Fitting an antibody to a YCII-related domain-containing protein

The site on this YCII-related domain-containing protein posed a problem of mixed chemistry. Its helices and strands set nonpolar side chains close to acids and arginines, so a binder had to cover greasy surface without stranding the charges beside it. Binding effects in this account came from structure-based prediction, as did the structures themselves, and nothing was measured.

Target sequence: MKFLMLVFSDPARSSDEEPPVPIEQWVEEAYGSGKATDGDRLRPSAEARTIRRRDGEVRVTDGPATPAHVEIAGFDILECADMEEAIALAGRHPMATAGIIELRPAWPLDL

Starting antibody Fv, numbered sequentially along each chain: VH: QVQLVQSGGGLVQPGGSLRVSCAASGFKLRDYGMDWVRQAPGKGFEWVGRSFFQTTRWTTEYAASVRGRFTISRHTSEDLLYLELNTVKTEDTAVYFCARLEGPVWDYNAVLSPLGIWGQGTMVTVSS VL: DIQMTQSPSSVSASVGDRVIITCRASQGIYKYLAWYQQKPGRAPRLLIYDASKLESGVPSRFSGRGSGTEFTLTINSLQPEDFATYYCQQYYDEPTTFGGGTKVEIK

Predicted starting complex, target first:
């Protein structure tokens, strides 16, 4: 199953809790095994552009499409057997400790 | 106590080479991005390069003025960072600082960090 | 490259004076600006980050403000230990760049 792993910074979180594994180890477990296939950091939401087409006209506005309480900071694409495996993998990521991780299962199109 | 202790440097002739060392204590080098920044006598600061964890691997970036001549290396298990200066020019004469990015590399926003911890600086003089 | 322009290049002031230092970016850098203090023969000390956040252990007489392209560092009541050179730094885009510095001298 494919999952979108969204990584959020949480400005309200103030903790010295140390992540359970170093980032290098998480990368080796996730990408080295093929359970993560792509990912990157994202630039701040203030650099986002929102694009709409209305009445045949493309309109571009500055900033994210939806104002967010927490900042999307990055993403990964996971290939796991099920949600349980995806949760176990995501839970070891340092940003599960320092921030917030959301897993969204992909819903494949039958094309 | 978090600190960076530098060593190396000194006098070198144009076209020569030398190495500046930076030892981390009170934190693990594997968790932080590191910059080299130089200050020519009586001048401001010029960024030299960065060692940082880019999503899946360690990367290095260099200022255009030093790219191809300088090399940053990490000996992460020993908490040592090096700057190797090769094919040096008189305009490379400066005090060289290692500095730590304040955010740890596992924080996705850490690249947008100031330099919170600085080494004491190492003088490099390029003179014939 | 983002050019950082500081003003003034130097200022003479008395103990107790309010000192204001300005830093201008050649393009928008949002809040990603730091201020450093450097005394002769020493490494810089981080004072302010993200334009306005005070680094731990820095006296509250230091404050920063601004966003976009215009930023200021204020020393609200100058003390003898504040005699130093001050630098701004943008860390919004590579290469990170520094202002030319402002030397604060006690008159």
């Amino acid at each position: 199953m494919k999952f979108l792993m969204l990584v959020f910074s949480d400005p309200a979180r103030s903790s010295d809790e140390e992540p359970p594994v170093p980032i290098e180890q998480w990368v080796e477990e996730a990408y080295g095994s093929g359970k993560a296939t792509d990912g990157d950091r994202l630039r701040p939401s203030a650099e986002a552009r929102t694009i709409r087409r209305r009445d045949g006209e493309v309109r571009v506005t500055d900033g994210p499409a939806t104002p967010a309480h927490v900042e999307i900071a990055g993403f990964d694409i996971l290939e796991c057997a099920d949600m349980e495996e995806a949760i176990a993998l995501a839970g070891r990521h340092p940003m599960a400790t320092a921030g917030i991780i959301e897993l969204r299962p992909a819903w494949p199109l039958d094309l | 106590q978090v600190q960076l202790v530098q060593s190396g440097g000194g006098l070198v002739q144009p076209g020569g080479s030398l190495r500046v060392s930076c030892a981390a204590s009170g934190f693990k080098l594997r968790d932080y991005g590191m910059d080299w920044v130089r200050q020519a006598p009586g001048k401001g600061f010029e960024w030299v390069g960065r060692s940082f964890f880019q999503t899946t691997r360690w990367t290095t970036e260099y200022a255009a003025s030093v790219r191809g001549r300088f090399t940053i290396s990490r000996h992460t298990s020993e908490d040592l960072l090096y700057l190797e200066l090769n094919t040096v020019k008189t305009e490379d004469t400066a005090v060289y600082f290692c500095a730590r990015l304040e955010g740890p590399v596992w924080d996705y926003n850490a690249v947008l960090s100031p330099l919170g911890i600085w080494g004491q600086g190492t003088m490099v003089t390029v003179s014939s | 490259d983002i050019q950082m322009t500081q003003s003034p290049s130097s200022v003479s002031a008395s103990v107790g004076d309010r000192v204001i230092i300005t830093c201008r970016a050649s393009q928008g850098i949002y809040k990603y600006l730091a201020w450093y203090q450097q005394k002769p023969g020493r490494a810089p000390r981080l004072l302010i980050y993200d334009a306005s956040k005070l680094e731990s252990g820095v006296p509250s007489r230091f404050s920063g403000r601004g966003s976009g392209t215009e930023f200021t560092l204020t020393i609200n009541s100058l003390q003898p230990e504040d005699f130093a050179t001050y630098y701004c730094q943008q860390y919004y885009d590579e290469p990170t760049t520094f202002g030319g510095g402002t030397k604060v001298e006690i008159k």

In the starting model, heavy CDR-H2 lay against the target helix bearing Ile23, Glu24 and Val27, while CDR-H3 reached the strands. The light chain met the target from Arg43 to Glu47. Each trial was built on the best design so far and compared with it.

Given heavy F53V + T56S, the first variant was expected to fall short of the starting design in binding the target. In CDR-H2, Phe53 had rested on the target's Ile23, Glu24 and Val27, and Thr56 on Val27 and Tyr31. The variant could not be placed reliably. Both substitutions removed carbon, probably leaving the helix less well covered.

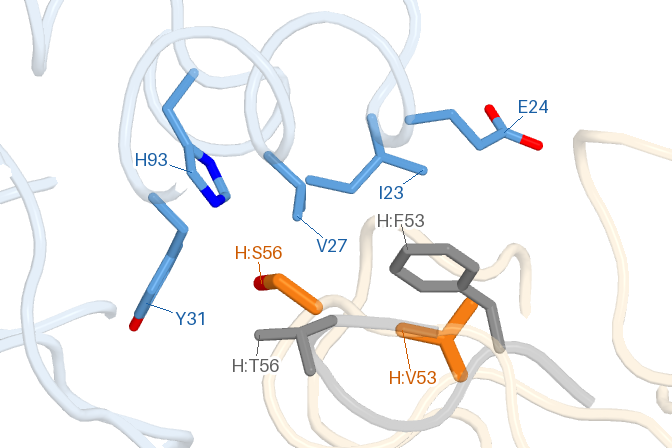
Heavy F53V + T56S near target Ile23, Glu24, Val27 and Tyr31, with old side chains gray, new ones orange and target residues blue. Dashes in these pictures mark polar contacts in a single prediction; the text goes by what most predictions agree on, which may be fewer bonds.

Predicted binding after heavy Q54A + light Y32R was worse than that of the best design so far. Heavy Gln54 had hydrogen-bonded to the target's Arg41, and light Tyr32, in CDR-L1, had lain against Pro44. No dependable pose emerged. Alanine cannot make that side-chain bond, and arginine replaced a ring suited to proline, so either change might have been responsible.

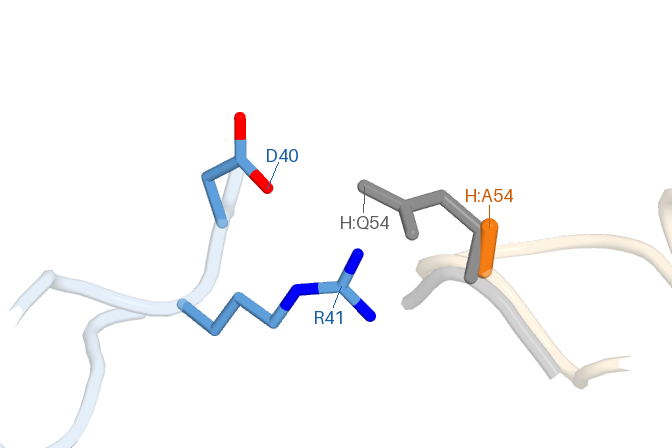
Heavy Q54A beside target Asp40 and Arg41.

The heavy V111N + light Y30R + Y92R form was predicted to grip the target about as tightly as the best design so far, and was not kept. Heavy Asn111 only grazed the target's Arg41, which valine had lain against. Both light-chain arginines kept the tyrosines' hydrogen bonds involving backbone but lost contact with the target's Glu47, and light Arg92 brought like charge near Arg43. Light Asp93 gained a salt bridge to Arg43, perhaps offsetting these losses and others at heavy Gln54, heavy Tyr108 and light Tyr32.

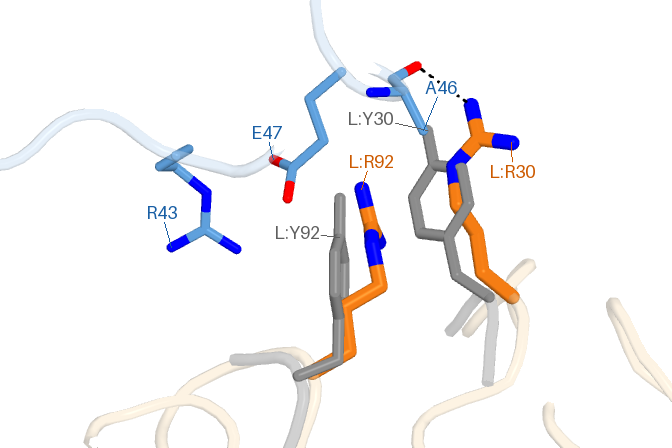
Light Y30R + Y92R with target Arg43, Ala46 and Glu47.

It seemed from the modelling that heavy F53Y + W58F + light Y92K bound less strongly than the best design so far. Heavy Trp58 had hydrogen-bonded to the target's Glu24, which phenylalanine cannot do, and heavy Tyr53 added a hydroxyl where a plain ring had met the helix. Light Lys92 replaced a tyrosine bonded to the target's Arg43 and Glu47. The pose was uncertain, and the effects could not be separated.

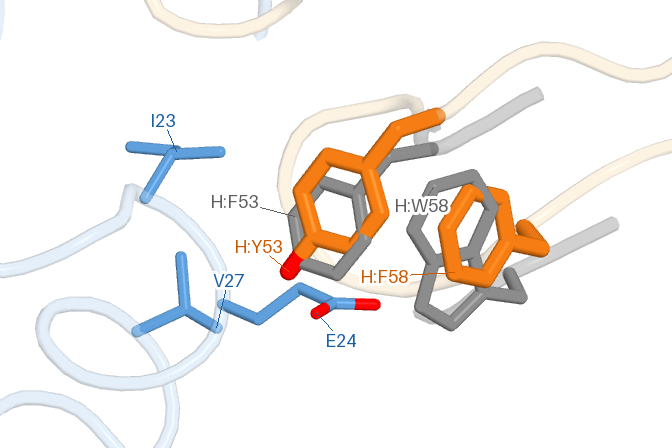
Heavy F53Y + W58F against target Ile23, Glu24 and Val27.

Variant heavy D107P + N109T + light Y92K behaved computationally as a weaker binder than the best design so far. In CDR-H3, Asp107 had merely brushed the target's Met95, while Asn109 had hydrogen-bonded to Ser9. No trustworthy placement was found. Proline may have constrained the loop and threonine may have lacked the reach, although the light-chain lysine was again a possible cause.

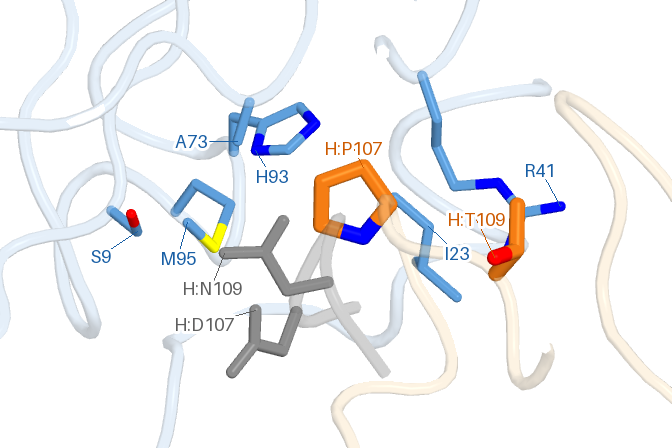
Heavy D107P + N109T, laid onto the earlier pose, near target Ser9, Arg41 and Met95.

With heavy D107W + Y108H, the predicted hold on the target loosened. Heavy Tyr108 had occupied a pocket lined by target residues including Val7, Ala73, Gly74 and Met95, and had hydrogen-bonded to Asp76 and His93. The new contacts were unresolved. The shorter histidine probably could not both fill that space and reach those partners, and a neighbouring tryptophan may have crowded the loop.

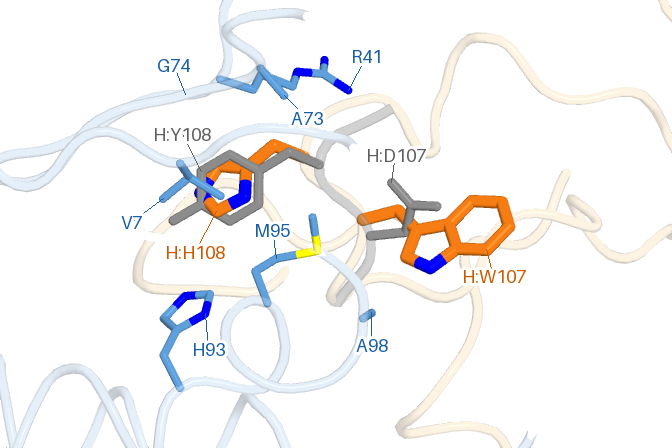
Heavy D107W + Y108H among target Val7, Ala73, Gly74, His93 and Met95.

Given heavy F52L, the variant was expected to roughly equal the best design so far, and it was set aside. The CDR-H2 phenylalanine had leaned on the target's Arg41, whereas leucine hardly reached it. An aromatic ring can pair well with arginine, but this one apparently contributed little.

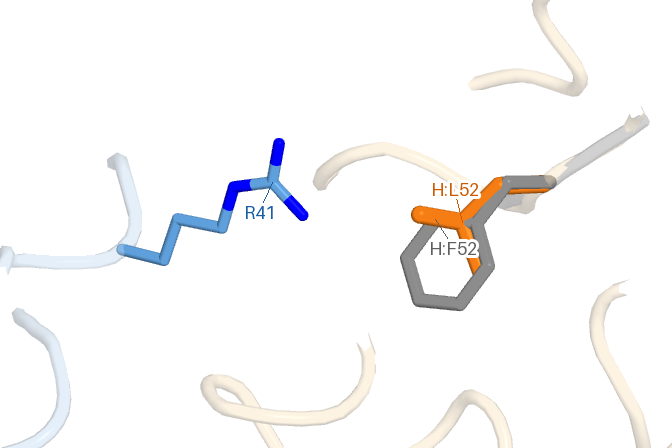
Heavy F52L next to target Arg41.

Computed binding after heavy W106Y + D107G + V111D was better than that of the best design so far, and all three substitutions were carried forward. Heavy Asp111 formed a salt bridge with the target's Arg41, where valine had offered only nonpolar contact. Heavy Tyr106 kept the tryptophan's contacts with the target's Pro19, Ile23 and Pro94, exchanging Ala98 for Met95, while heavy Gly107 skimmed Ala73 and Met95.

Nearby, heavy Tyr108 settled against the target's Asp76 and heavy Asn109 against Ala73, though heavy Gln54 lost its bond to Arg41. The charge pair was a plausible source of the gain, as was the backbone freedom of glycine, but neither was tested alone.

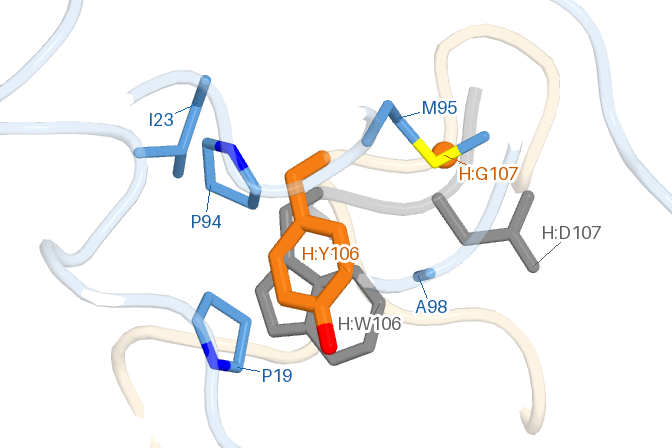
Heavy W106Y + D107G with target Pro19, Ile23, Pro94, Met95 and Ala98.

The heavy Y106W + G107E + N109D form was predicted to grip the target far less tightly than the best design so far. Heavy Asn109 had by then been hydrogen-bonding to the backbone of the target's Leu42, beside Ala73. The variant had no reliable pose. Two added acids in a loop so close to the target may have been costly to strip of water.

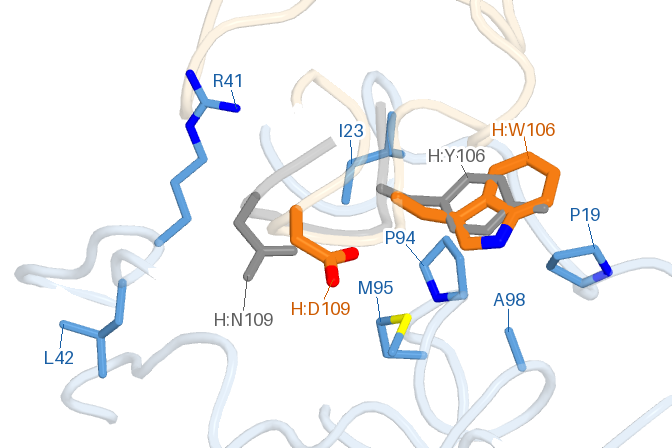
Heavy Y106W + N109D near target Pro19, Ile23, Leu42 and Met95.

Heavy Y106W + N109D seemed, in the calculations, to bind far less strongly than the best design so far. Its placement was also uncertain, so the glutamate was not needed for a large loss. Because the starting design had accommodated heavy Trp106, suspicion fell on heavy Asp109, which lacks asparagine's amide donor and would carry charge against the target's Ala73. Tryptophan might nevertheless have suited the altered loop poorly.

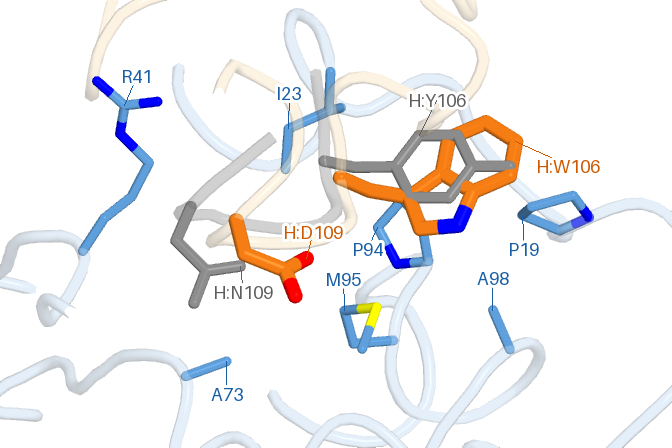
Heavy Y106W + N109D near target Ile23, Arg41, Ala73 and Pro94.

Variant light Y92L behaved as an improved binder in the predictions and became the best design so far. The CDR-L3 tyrosine had lain against the target's Arg43 and Glu47, with a backbone hydrogen bond to Arg43. Leucine made only glancing contact with Arg43, Pro44 and Glu47. The gain belonged to this one substitution, but the contacts did not explain it.

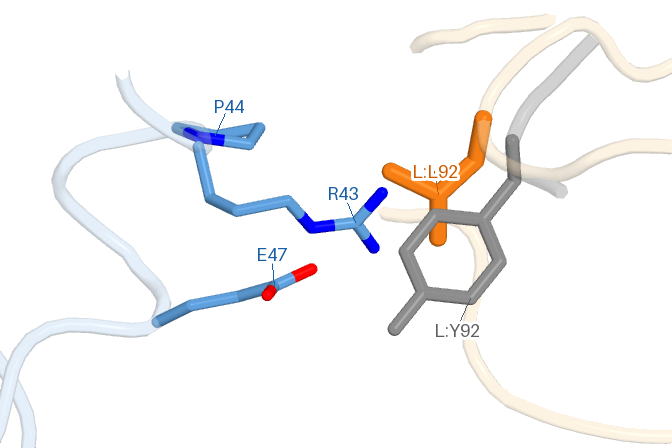
Light Y92L beside target Arg43, Pro44 and Glu47.

With heavy Y108W + N109D + light D93Y, the modelled hold on the target loosened greatly. Heavy Tyr108 had bonded to the target's Asp76 and His93, heavy Asn109 to the Leu42 backbone, and light Asp93 had formed a salt bridge with Arg43. No credible pose was obtained. Tryptophan lacked the hydroxyl and may have overfilled the pocket, the suspect aspartate had returned, and the light-chain tyrosine could not supply a charge.

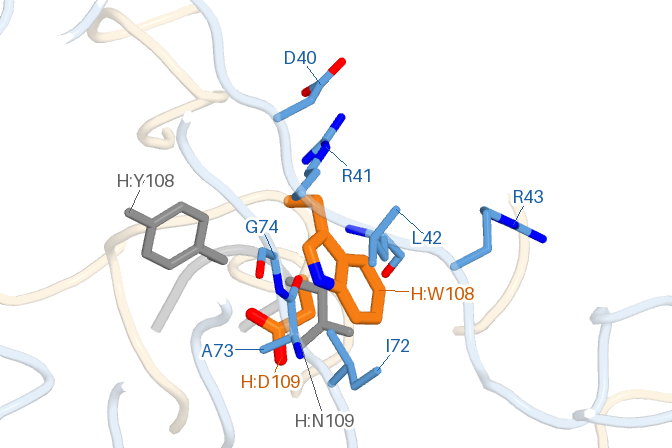
Heavy Y108W + N109D, overlaid on the earlier pose, near target Arg41, Leu42, Ala73 and Gly74.

Given heavy F53G + L112M, the variant was expected to fall far short of the best design so far. Glycine removed the whole side chain that had covered the target's Ile23, Glu24 and Val27, while methionine replaced the CDR-H3 leucine resting on Pro44. The binding geometry was unresolved. Loss of the ring seemed the likelier cause, since methionine preserved nonpolar bulk.

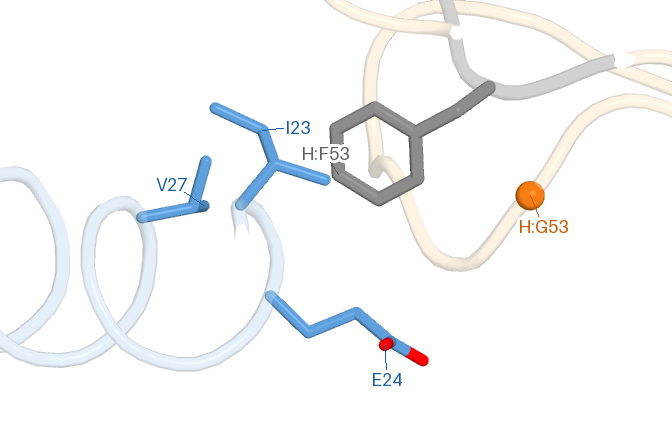
Heavy F53G, laid onto the earlier pose, facing target Ile23, Glu24 and Val27.

Predicted binding after heavy T55V was better than that of the best design so far, and the substitution was kept. The CDR-H2 threonine had hydrogen-bonded to the target's Asp40. Valine, nearly the same shape with a methyl in place of the hydroxyl, nestled against Gly39 and Asp40, and heavy Asn109 gained contact with the target's Leu42. The old bond may not have repaid the cost of taking a hydroxyl out of water.

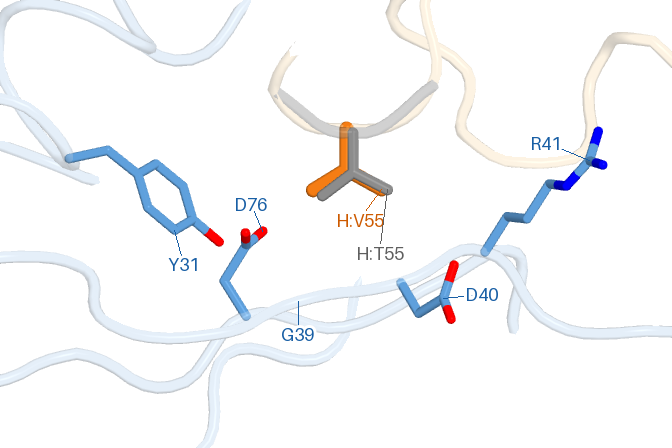
Heavy T55V with target Tyr31, Gly39, Asp40 and Arg41.

The heavy V55I + Y108V + light Y30K form was computed to grip the target far less tightly than the best design so far. Heavy Val108 could neither fill the tyrosine's pocket nor bond to the target's Asp76 and His93, which was probably the main loss. However, heavy Ile55 also added bulk by the target's Gly39, and light Lys30 removed a ring from Ala46 and Glu47. The new contacts could not be established.

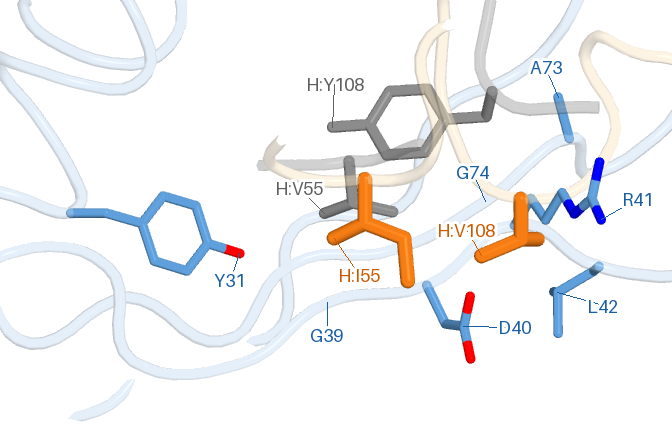
Heavy V55I + Y108V, overlaid on the earlier pose, near target Gly39, Asp40, Ala73 and Gly74.

It seemed from the predictions that heavy P104K + L112I bound more strongly than the best design so far, and both substitutions were retained. Neither proline nor lysine at heavy position 104, in CDR-H3, touched the target consistently, and heavy Ile112 rested on the target's Pro44 as leucine had. Heavy Val55 gained contact with Arg41, while heavy Asn109 eased away from Leu42. These small shifts offered no clear explanation.

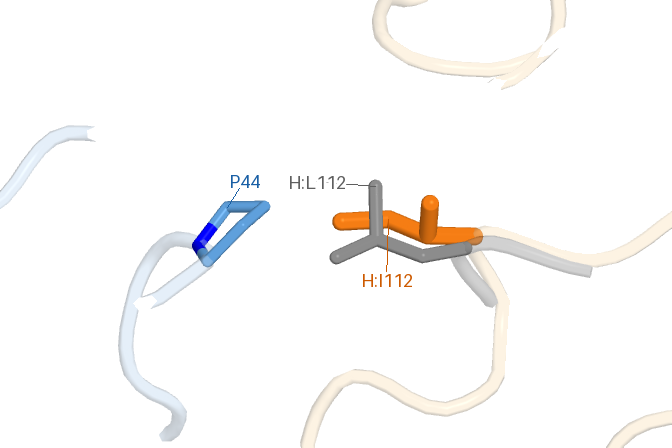
Heavy L112I against target Pro44.

Variant heavy F53L + G107L + light Y30S behaved in the models as a far weaker binder than the best design so far. Heavy Leu53 offered the target's helix less surface than phenylalanine, heavy Leu107 added bulk near Ala73 and Met95, and light Ser30 gave up the ring against Ala46 and Glu47. Without a dependable pose, the loss could not be assigned to any one of them.

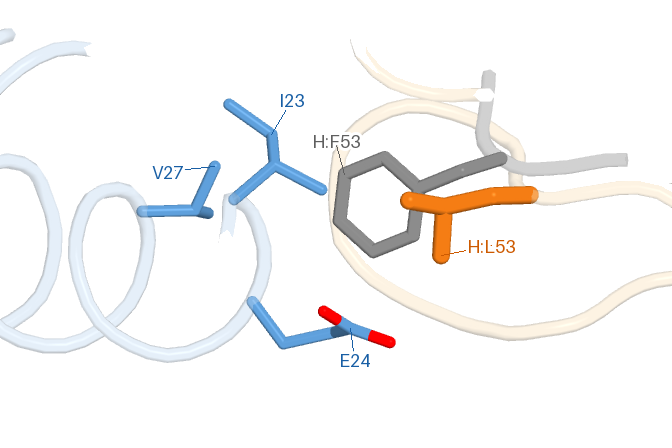
Heavy F53L facing target Ile23, Glu24 and Val27.

The best design overall carried heavy T55V + P104K + W106Y + D107G + V111D + L112I and light Y92L. It was predicted to bind far better than the start, with a confidently modelled interface. In that model, light Leu92 lay against the target's Pro44 and heavy Gln54 again bonded to Arg41, while heavy Asp31 sat near the like charge of Glu18.

Final design: VH: QVQLVQSGGGLVQPGGSLRVSCAASGFKLRDYGMDWVRQAPGKGFEWVGRSFFQVTRWTTEYAASVRGRFTISRHTSEDLLYLELNTVKTEDTAVYFCARLEGKVYGYNADISPLGIWGQGTMVTVSS VL: DIQMTQSPSSVSASVGDRVIITCRASQGIYKYLAWYQQKPGRAPRLLIYDASKLESGVPSRFSGRGSGTEFTLTINSLQPEDFATYYCQQYLDEPTTFGGGTKVEIK

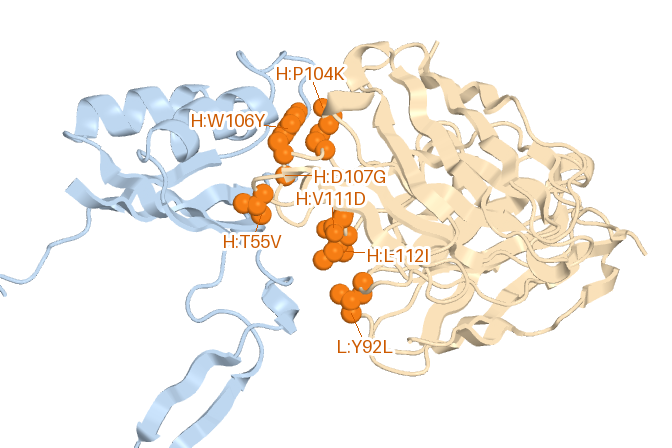
The final complex, with the target pale blue, the binder pale orange and side chains that differ from the start as orange spheres.

The predictions favored a binder centred on heavy Tyr108, its ring in the target's pocket and hydrogen-bonded to Asp76 and His93, flanked by an aromatic residue at 106, glycine at 107 and a neutral amide at 109. Heavy Phe53, Thr56 and Trp58 covered the target's helix. Acids at heavy 111 and light 93 answered the target's Arg41 and Arg43, while branched nonpolar side chains suited heavy 55, heavy 112 and light 92, alongside the tyrosines at light 30 and 32.

The predictions disfavored variants that replaced heavy Phe53 or Tyr108, put aspartate at heavy 109, or put proline or a large side chain at heavy 107, although each of these changes was tried only in combination. Overall, they favored keeping the central rings, pairing the target's arginines with acids, and using compact nonpolar side chains around them.